# Fitting an antibody to a patch of grease and charge

A protein surface that mixes hydrocarbon with acidic side chains and exposed backbone poses a double problem. A binder has to cover the greasy parts while replacing the hydrogen bonds that the polar parts lose when water leaves. The surface here belonged to a bacterial protein of the glyoxalase/bleomycin resistance/extradiol dioxygenase family.

Target sequence: MIAVTHYSAVPEVGVQTMPRNPPEGMPRITSCAYYSDPDAAITWLKQAYGFEERLKLADDAGKTIHAELSYKDGLIMVGPSCSEEKKTSPATLDGQFTQGMYIYVDDVDGHCEKTRSAGGEIVMEPVDMFWGDRVYRTLDPEGHLWVFSTHKHDVPMDQM

The binder was an antibody Fv with a heavy chain (HC) and a light chain (LC).

Starting sequence: VH: EVQLLESGGGLVQPGGSLRLSCAASGFNFKFHIMSWVRQAPGKGLEWVSAIGRKGSSTYYADSVKGRFTISRDNSKNTLYLQMNSLRAEDTAVYYCARLPLTPGYENGLWGRGTLVTVSS VL: QSVLTQPPSVSAAPGQKVTISCSGSSSNIGSTYVSWYQQLPGTAPKLLIYDNMLRASGIPDRFSGSKSGTSATLGITGLQTGDEADYYCGTKDSSLGAYVFGGGTKLTVL

Structure prediction before any mutation:
Amino acid sequence: MIAVTHYSAVPEVGVQTMPRNPPEGMPRITSCAYYSDPDAAITWLKQAYGFEERLKLADDAGKTIHAELSYKDGLIMVGPSCSEEKKTSPATLDGQFTQGMYIYVDDVDGHCEKTRSAGGEIVMEPVDMFWGDRVYRTLDPEGHLWVFSTHKHDVPMDQM
Amino acid sequence: EVQLLESGGGLVQPGGSLRLSCAASGFNFKFHIMSWVRQAPGKGLEWVSAIGRKGSSTYYADSVKGRFTISRDNSKNTLYLQMNSLRAEDTAVYYCARLPLTPGYENGLWGRGTLVTVSS
Amino acid sequence: QSVLTQPPSVSAAPGQKVTISCSGSSSNIGSTYVSWYQQLPGTAPKLLIYDNMLRASGIPDRFSGSKSGTSATLGITGLQTGDEADYYCGTKDSSLGAYVFGGGTKLTVL
């Protein structure tokens, strides 16, 4: 009563298992941030925010067409802007954006100083919010909004 | 260090012109709406003008429309105010400011101001 | 003339509490966010409160802000002689398409 699905001494032709959905290491929901220069952005995000590169795909000219950056158990996608596909960067939208990334970090004050030291613009210094998080807000070099937080207290809903 | 530094103030006759400059440093100037605010001697704060991040959208107080022109050069991190047809009531300290026009930003950065005196 | 109305002056002794009101309309305070600025004598304004109630970096918790309807309030507890200054409220006004300030309130600490 032994079944072998990935290799076998006697592989059965046509026997398949359903692939994992989502694939190992992928979350059910992921955002994508678009950049005019995704290679420069990936380097910045890793250095300033401490993200790790999970995957990077490039075209024949070596330009990044898709990347995945992780932070702990979280993951985001990074891709090139493309006006034909209406994928754009805040740098071309008069500083407007349609999403902000909210990311929990272990030490929000230390994370803020690391971002500042890397040349990141802090648009809101770390402050304690009424829902129990300590939060700062920052812009990356293309004007994407990033929000970093450390959870400090559980606040019951009836006390909000 | 985040700074705004105004220059170009001085004494000018009524009907004259003056150009103010504001040098910005320590932040990504091109990502911010910028404003001019003035304060006549012994009076309160009066918003004068604002300019969008690219410089294409401009806004003016009614008291200065048609006489003042706000502009910016993002390659030089500099904000400008061209003031024409000056009047005695334009006498004030002029502040370069990053006002809280974007919710959720801790804006409210001010320069130290430059004095404009319009007098015969 | 100021679109936002503030009392021209307030006073109290060291250690006491004061509030400074800012009255507006549905086109400004009623629909947007209020900021508060402190101007010490001979200096440029400084941000105290943004987004109605958030303290700016470095501002002690004895400063507080709130908003109700078309009015906003700056609260200062534990008054110190160094708090003697002019205080302004400010907000965007949608009908004017402009930023507006209150007329200012002179706080005297006696």

Residues are numbered sequentially along each chain, and those without an HC or LC label belong to the target. Every structure and outcome here was computed, and nothing was measured. Each variant was compared with the parent sequence, the best design up to that point. The starting sequence had no reliable modelled pose.

## HC CDR-H3 and its neighbours

The variant carrying HC Y105->F, in CDR-H3, ranked higher and became the parent sequence. A defined complex appeared, with the phenylalanine against F97, V123 and L139. Removing the hydroxyl probably suited this nonpolar patch, where a buried polar group would struggle to find a partner.

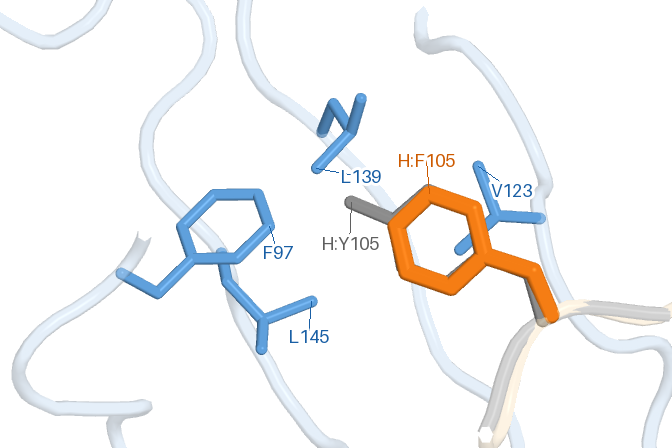
HC Y105->F beside F97, V123, L139 and L145, with the old side chain gray, the new one orange and target residues blue. In every panel, a dashed line is a polar contact in that particular model; the description keeps to bonds found in a majority of the models.

Combining HC R53->K, HC R98->G, LC Y50->W and LC M53->L made the modelled interface deteriorate sharply. In the parent sequence, HC R53 had lain against D94 and G95, hydrogen bonding to D94 through its backbone, while the framework residue LC Y50 rested on M124. HC R98 had only grazed E121, and LC M53 had grazed F130. No dependable pose remained, and the blame could not be divided.

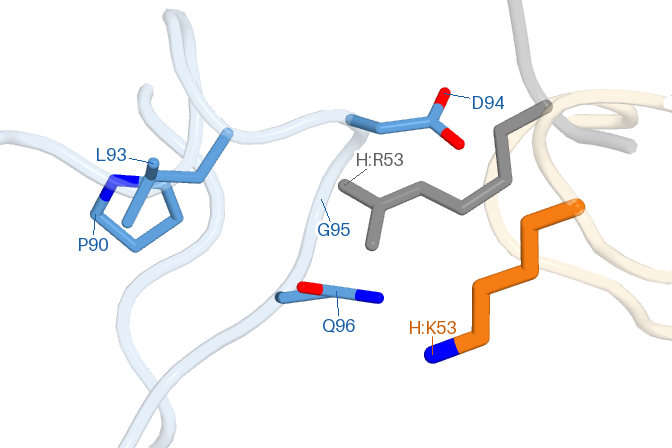
HC R53->K beside target residues including D94, G95 and Q96.

HC S57->M, in CDR-H2, ranked lower. The serine had made only slight contact with D94, yet the methionine variant had no settled pose. A long, nonpolar side chain may be a poor neighbour for that carboxylate.

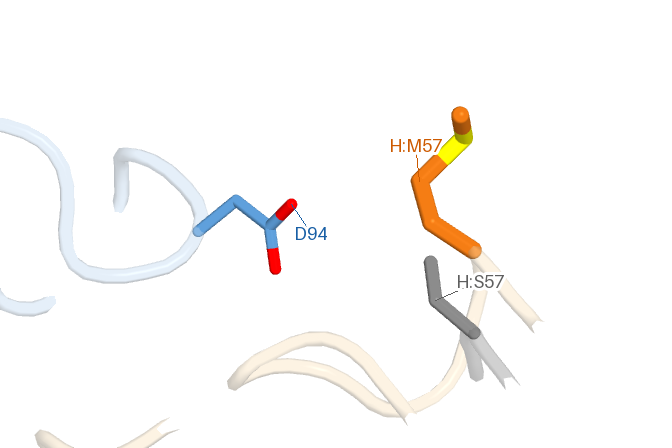
HC S57->M beside D94.

## CDR-H1 and the surface around E121

With HC F31->L, HC S56->L, HC R98->L and HC E106->P together, the design ranked far lower and lost its defined pose. HC F31 had covered E121, L139 and P141 through G143, while HC S56 and HC R98 had brushed D94 and E121, respectively. HC E106 had paired its backbone with that of V123 and hydrogen bonded to the backbone of E125. Proline lacks an amide hydrogen and could have disrupted the pairing, though any of the edits might have contributed.

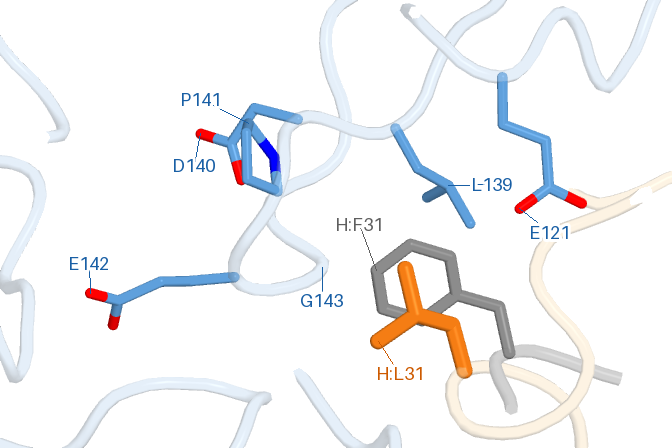
HC F31->L beside E121, L139 and the stretch from D140 to G143.

Pairing HC K30->R with HC F31->L improved the modelled interface, and both edits were kept. Where the lysine had hardly reached P141, the arginine hydrogen bonded to its backbone, a natural role for a guanidinium group. The smaller leucine retained only E121 and L139. Elsewhere, the HC S57 backbone gained a hydrogen bond to D94, while HC E106 lost its bond to E125 and LC S57 lost its packing there. Neither edit could be credited alone, but leucine was evidently tolerable at HC 31.

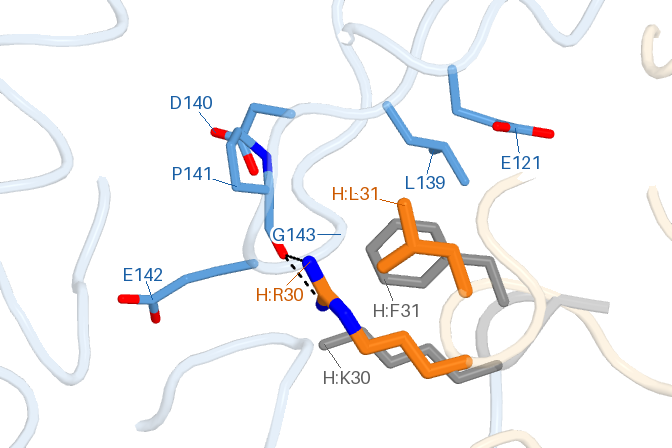
HC F31->L and HC K30->R beside E121, L139 and P141.

## CDR-H2 and the light-chain edge

HC K54->N left the ranking about the same and was not kept. The lysine had leaned on T92, whereas the asparagine hydrogen bonded to the T92 backbone and nestled against D94. Both bonded to D94 through their own backbone, so the exchange may simply have traded contacts of similar worth.

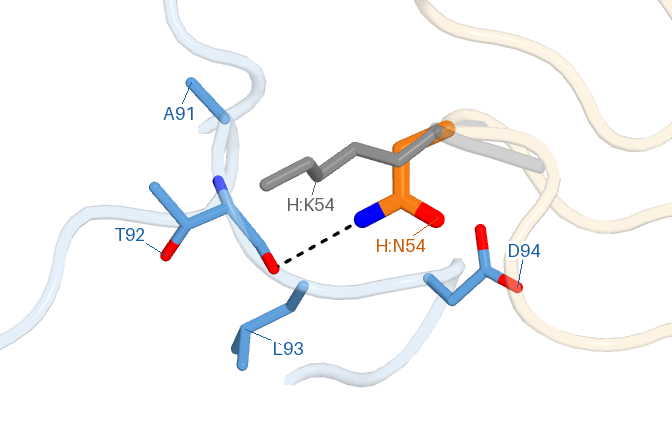
HC K54->N beside A91, T92, L93 and D94.

LC S57->P, in CDR-L2, also made no appreciable difference, and the parent sequence stayed. Proline turned a glancing contact with E125 into packing. HC E106 settled against M124 and regained its bond to the E125 backbone, but it also brought its negative charge close to that of E125, perhaps cancelling the gains.

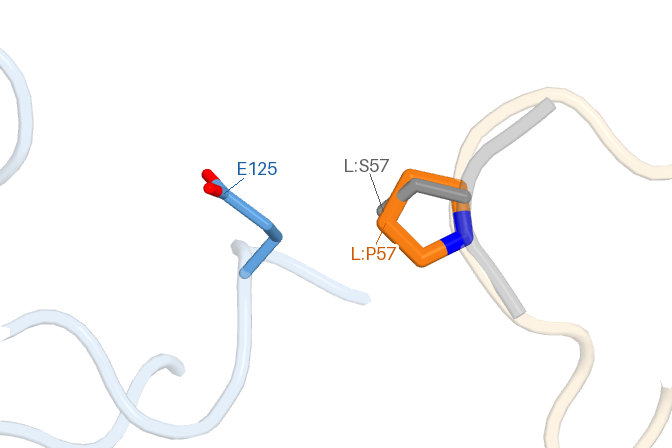
LC S57->P beside E125.

The modelled interface deteriorated badly under HC S57->G with LC Y50->W, leaving no trustworthy pose. HC S57 had by now been holding D94 through both backbone and side chain, and glycine removed the hydroxyl. Tryptophan, meanwhile, may have been too bulky where the tyrosine met M124. Either change could explain the loss.

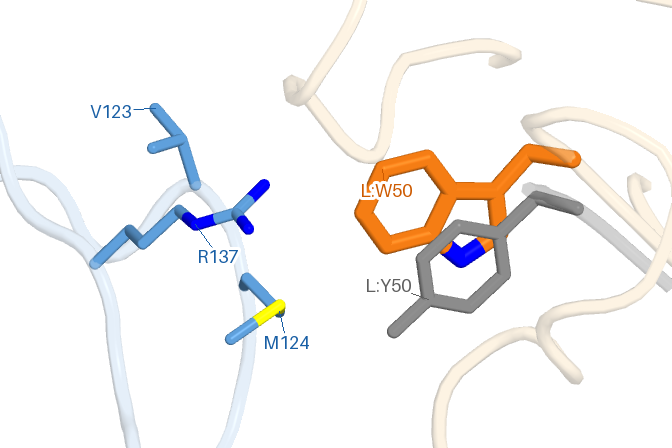
LC Y50->W beside V123, M124 and R137.

## The loops facing D94 and R137

HC R53->P together with HC G104->E ranked far lower. HC R53 had sat on D94 and G95 with a backbone hydrogen bond to D94, and the HC G104 backbone had bonded to R137. Both edits restrict the shapes a loop can take, but without a reliable pose the cause stayed unclear.

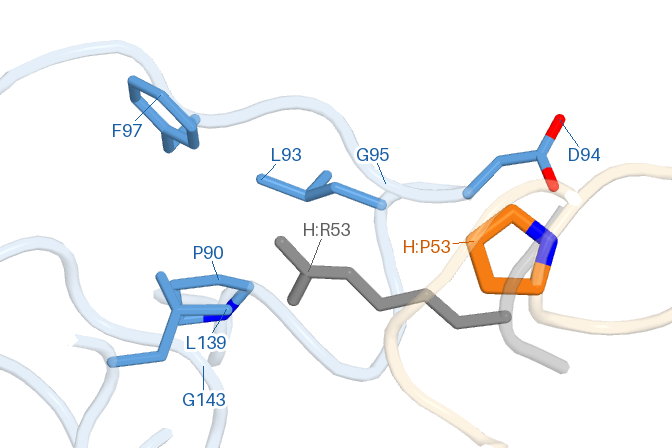
HC R53->P beside target residues including D94, G95 and F97.

A large drop in rank followed HC S57->Y with HC E106->Y, and the pose again became uncertain. The serine had hydrogen bonded to D94, and the glutamate had paired backbones with V123. Tyrosine can make such bonds in principle, but its ring may have crowded either site.

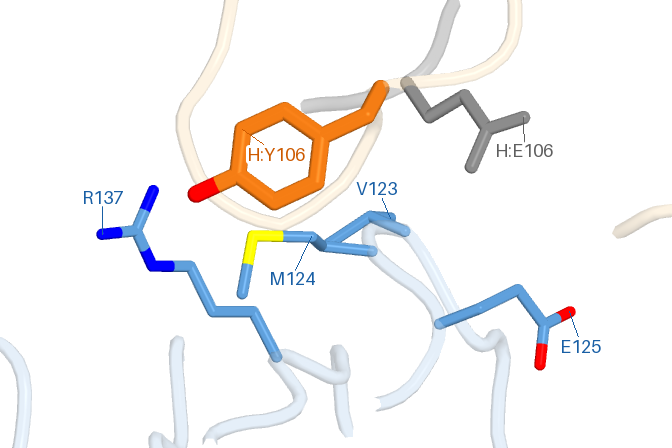
HC E106->Y beside V123, M124, E125 and R137, with the variant laid onto the parent sequence's pose.

The variant with HC K54->N and HC P103->G ranked higher and became the parent sequence. The asparagine again replaced packing on T92 with a bond to its backbone and stayed close to D94. HC 103 only skimmed R137, both as proline and as glycine. Since HC K54->N alone had been neutral, the gain pointed to the glycine or the combination. Added loop flexibility is a possible reason, though the contacts did not show one.

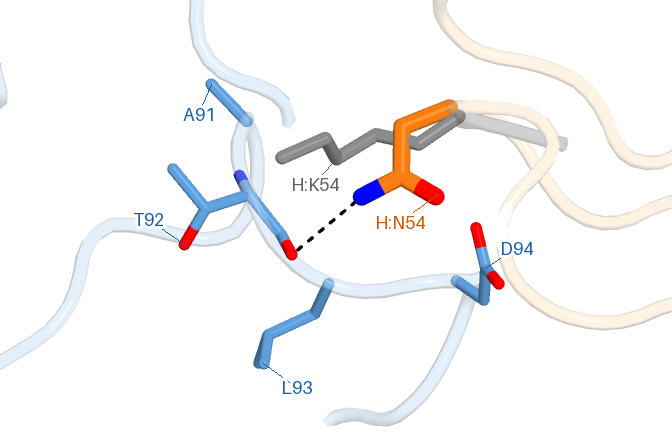
HC K54->N beside A91, T92, L93 and D94.

Under HC G52->S and HC G104->S, the modelled interface deteriorated severely and no firm pose survived. HC G52 had lightly touched D94, and HC G104 had skirted V123, M124 and R137. An added side chain may have disturbed either loop, but such faint contacts could not say which.

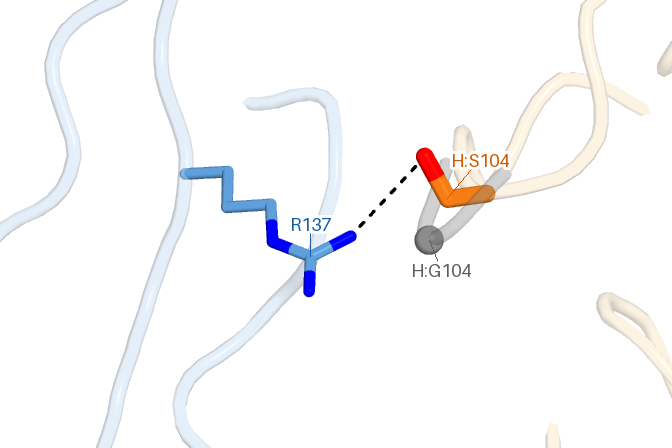
HC G104->S beside R137.

On its own, HC R53->P ranked higher and was carried forward. The arginine had packed against G95 and F97 and bonded to D94 through its backbone. Proline lay against D94 and G95 without that bond, and HC N54 lost its bond to T92. These losses did not explain the gain, but proline may have steadied a suitable CDR-H2 turn.

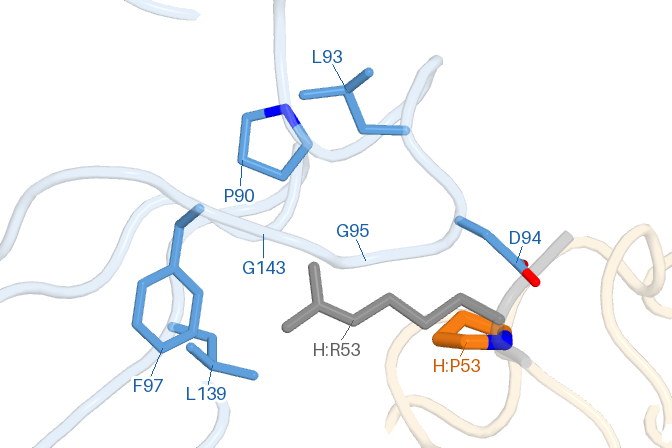
HC R53->P beside target residues including D94, G95 and F97.

## The margins of the hydrophobic patch

HC T102->I, in CDR-H3, left the modelled interface essentially level and was dropped. The threonine had just reached F97, and the isoleucine made no consistent target contact, so its extra hydrocarbon apparently had nothing to cover.

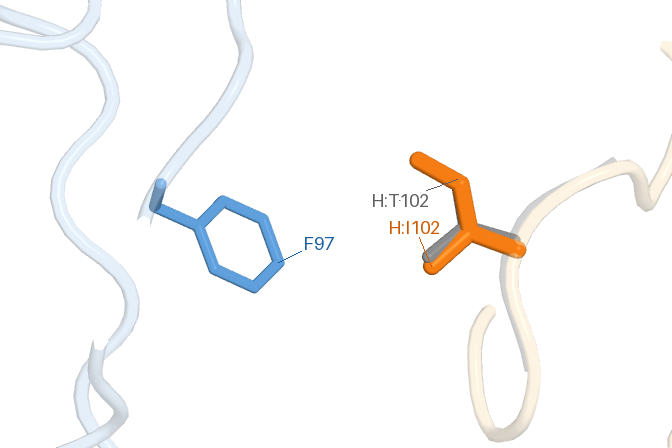
HC T102->I beside F97.

HC N28->I, HC L101->W, HC G104->E and LC T32->E together ranked higher, and all were kept. At HC 28, isoleucine gave up the asparagine's side-chain bonds to E121 and the G119 backbone, but preserved the packing and backbone bond to E121. HC E104 bonded to R137 through its backbone, as the glycine had. Neither HC 101 nor LC 32 contacted the target consistently, before or after.

The unedited LC D51 gained a salt bridge to R137, which may have helped, though no single edit could be credited. HC R53->P and HC G104->E, which had ranked far lower as a pair in an earlier parent sequence, now coexisted, suggesting that their effects depended on the surrounding residues.

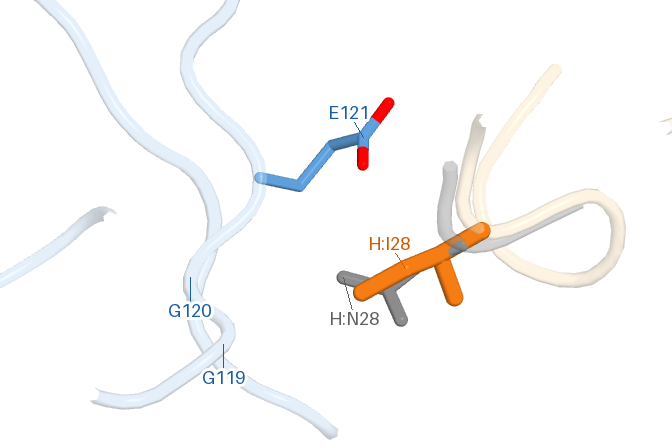
HC N28->I beside G119, G120 and E121.

## The whole interface

This variant was the best overall, ranking far above the start with a confidently predicted interface.

Final sequence: VH: EVQLLESGGGLVQPGGSLRLSCAASGFIFRLHIMSWVRQAPGKGLEWVSAIGPNGSSTYYADSVKGRFTISRDNSKNTLYLQMNSLRAEDTAVYYCARLPWTGEFENGLWGRGTLVTVSS VL: QSVLTQPPSVSAAPGQKVTISCSGSSSNIGSEYVSWYQQLPGTAPKLLIYDNMLRASGIPDRFSGSKSGTSATLGITGLQTGDEADYYCGTKDSSLGAYVFGGGTKLTVL

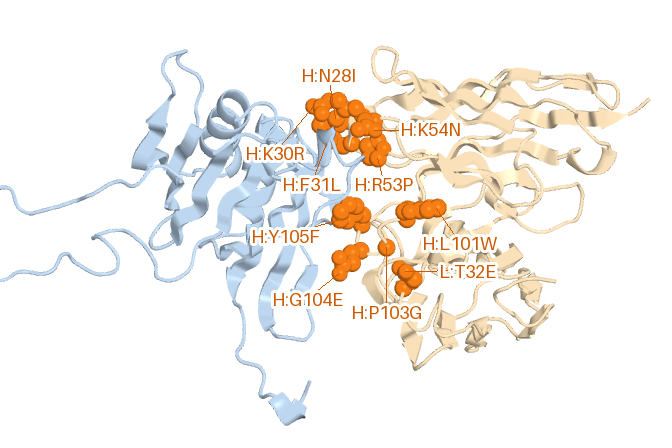
The final complex, with the target pale blue, the binder pale orange and side chains that differ from the start shown as orange spheres.

The predictions favored a hydrophobic centre ringed by polar contacts. At the centre, phenylalanine suited HC 105 better than tyrosine, meeting F97, V123, L139 and L145. HC L31 also covered L139, while LC Y50 and LC L54 rested on M124 and V127.

Around the rim, the models favored a compact CDR-H2, with proline at HC 53 and the small residues HC N54, G55, S56 and S57 hydrogen bonding to D94. E121 was held by the HC I28 backbone, HC H32 and a salt bridge from HC R98, and HC R30 reached the P141 backbone. R137 was met by LC D51 and the HC E104 backbone, while HC E106 paired backbones with V123.

The clearest thing to avoid was methionine at HC 57, and no replacement for that serine fared well. Replacing HC G52, S56, R98 or E106, or placing tryptophan at LC 50, also coincided with large predicted losses, but always alongside other edits, so those cautions are less certain.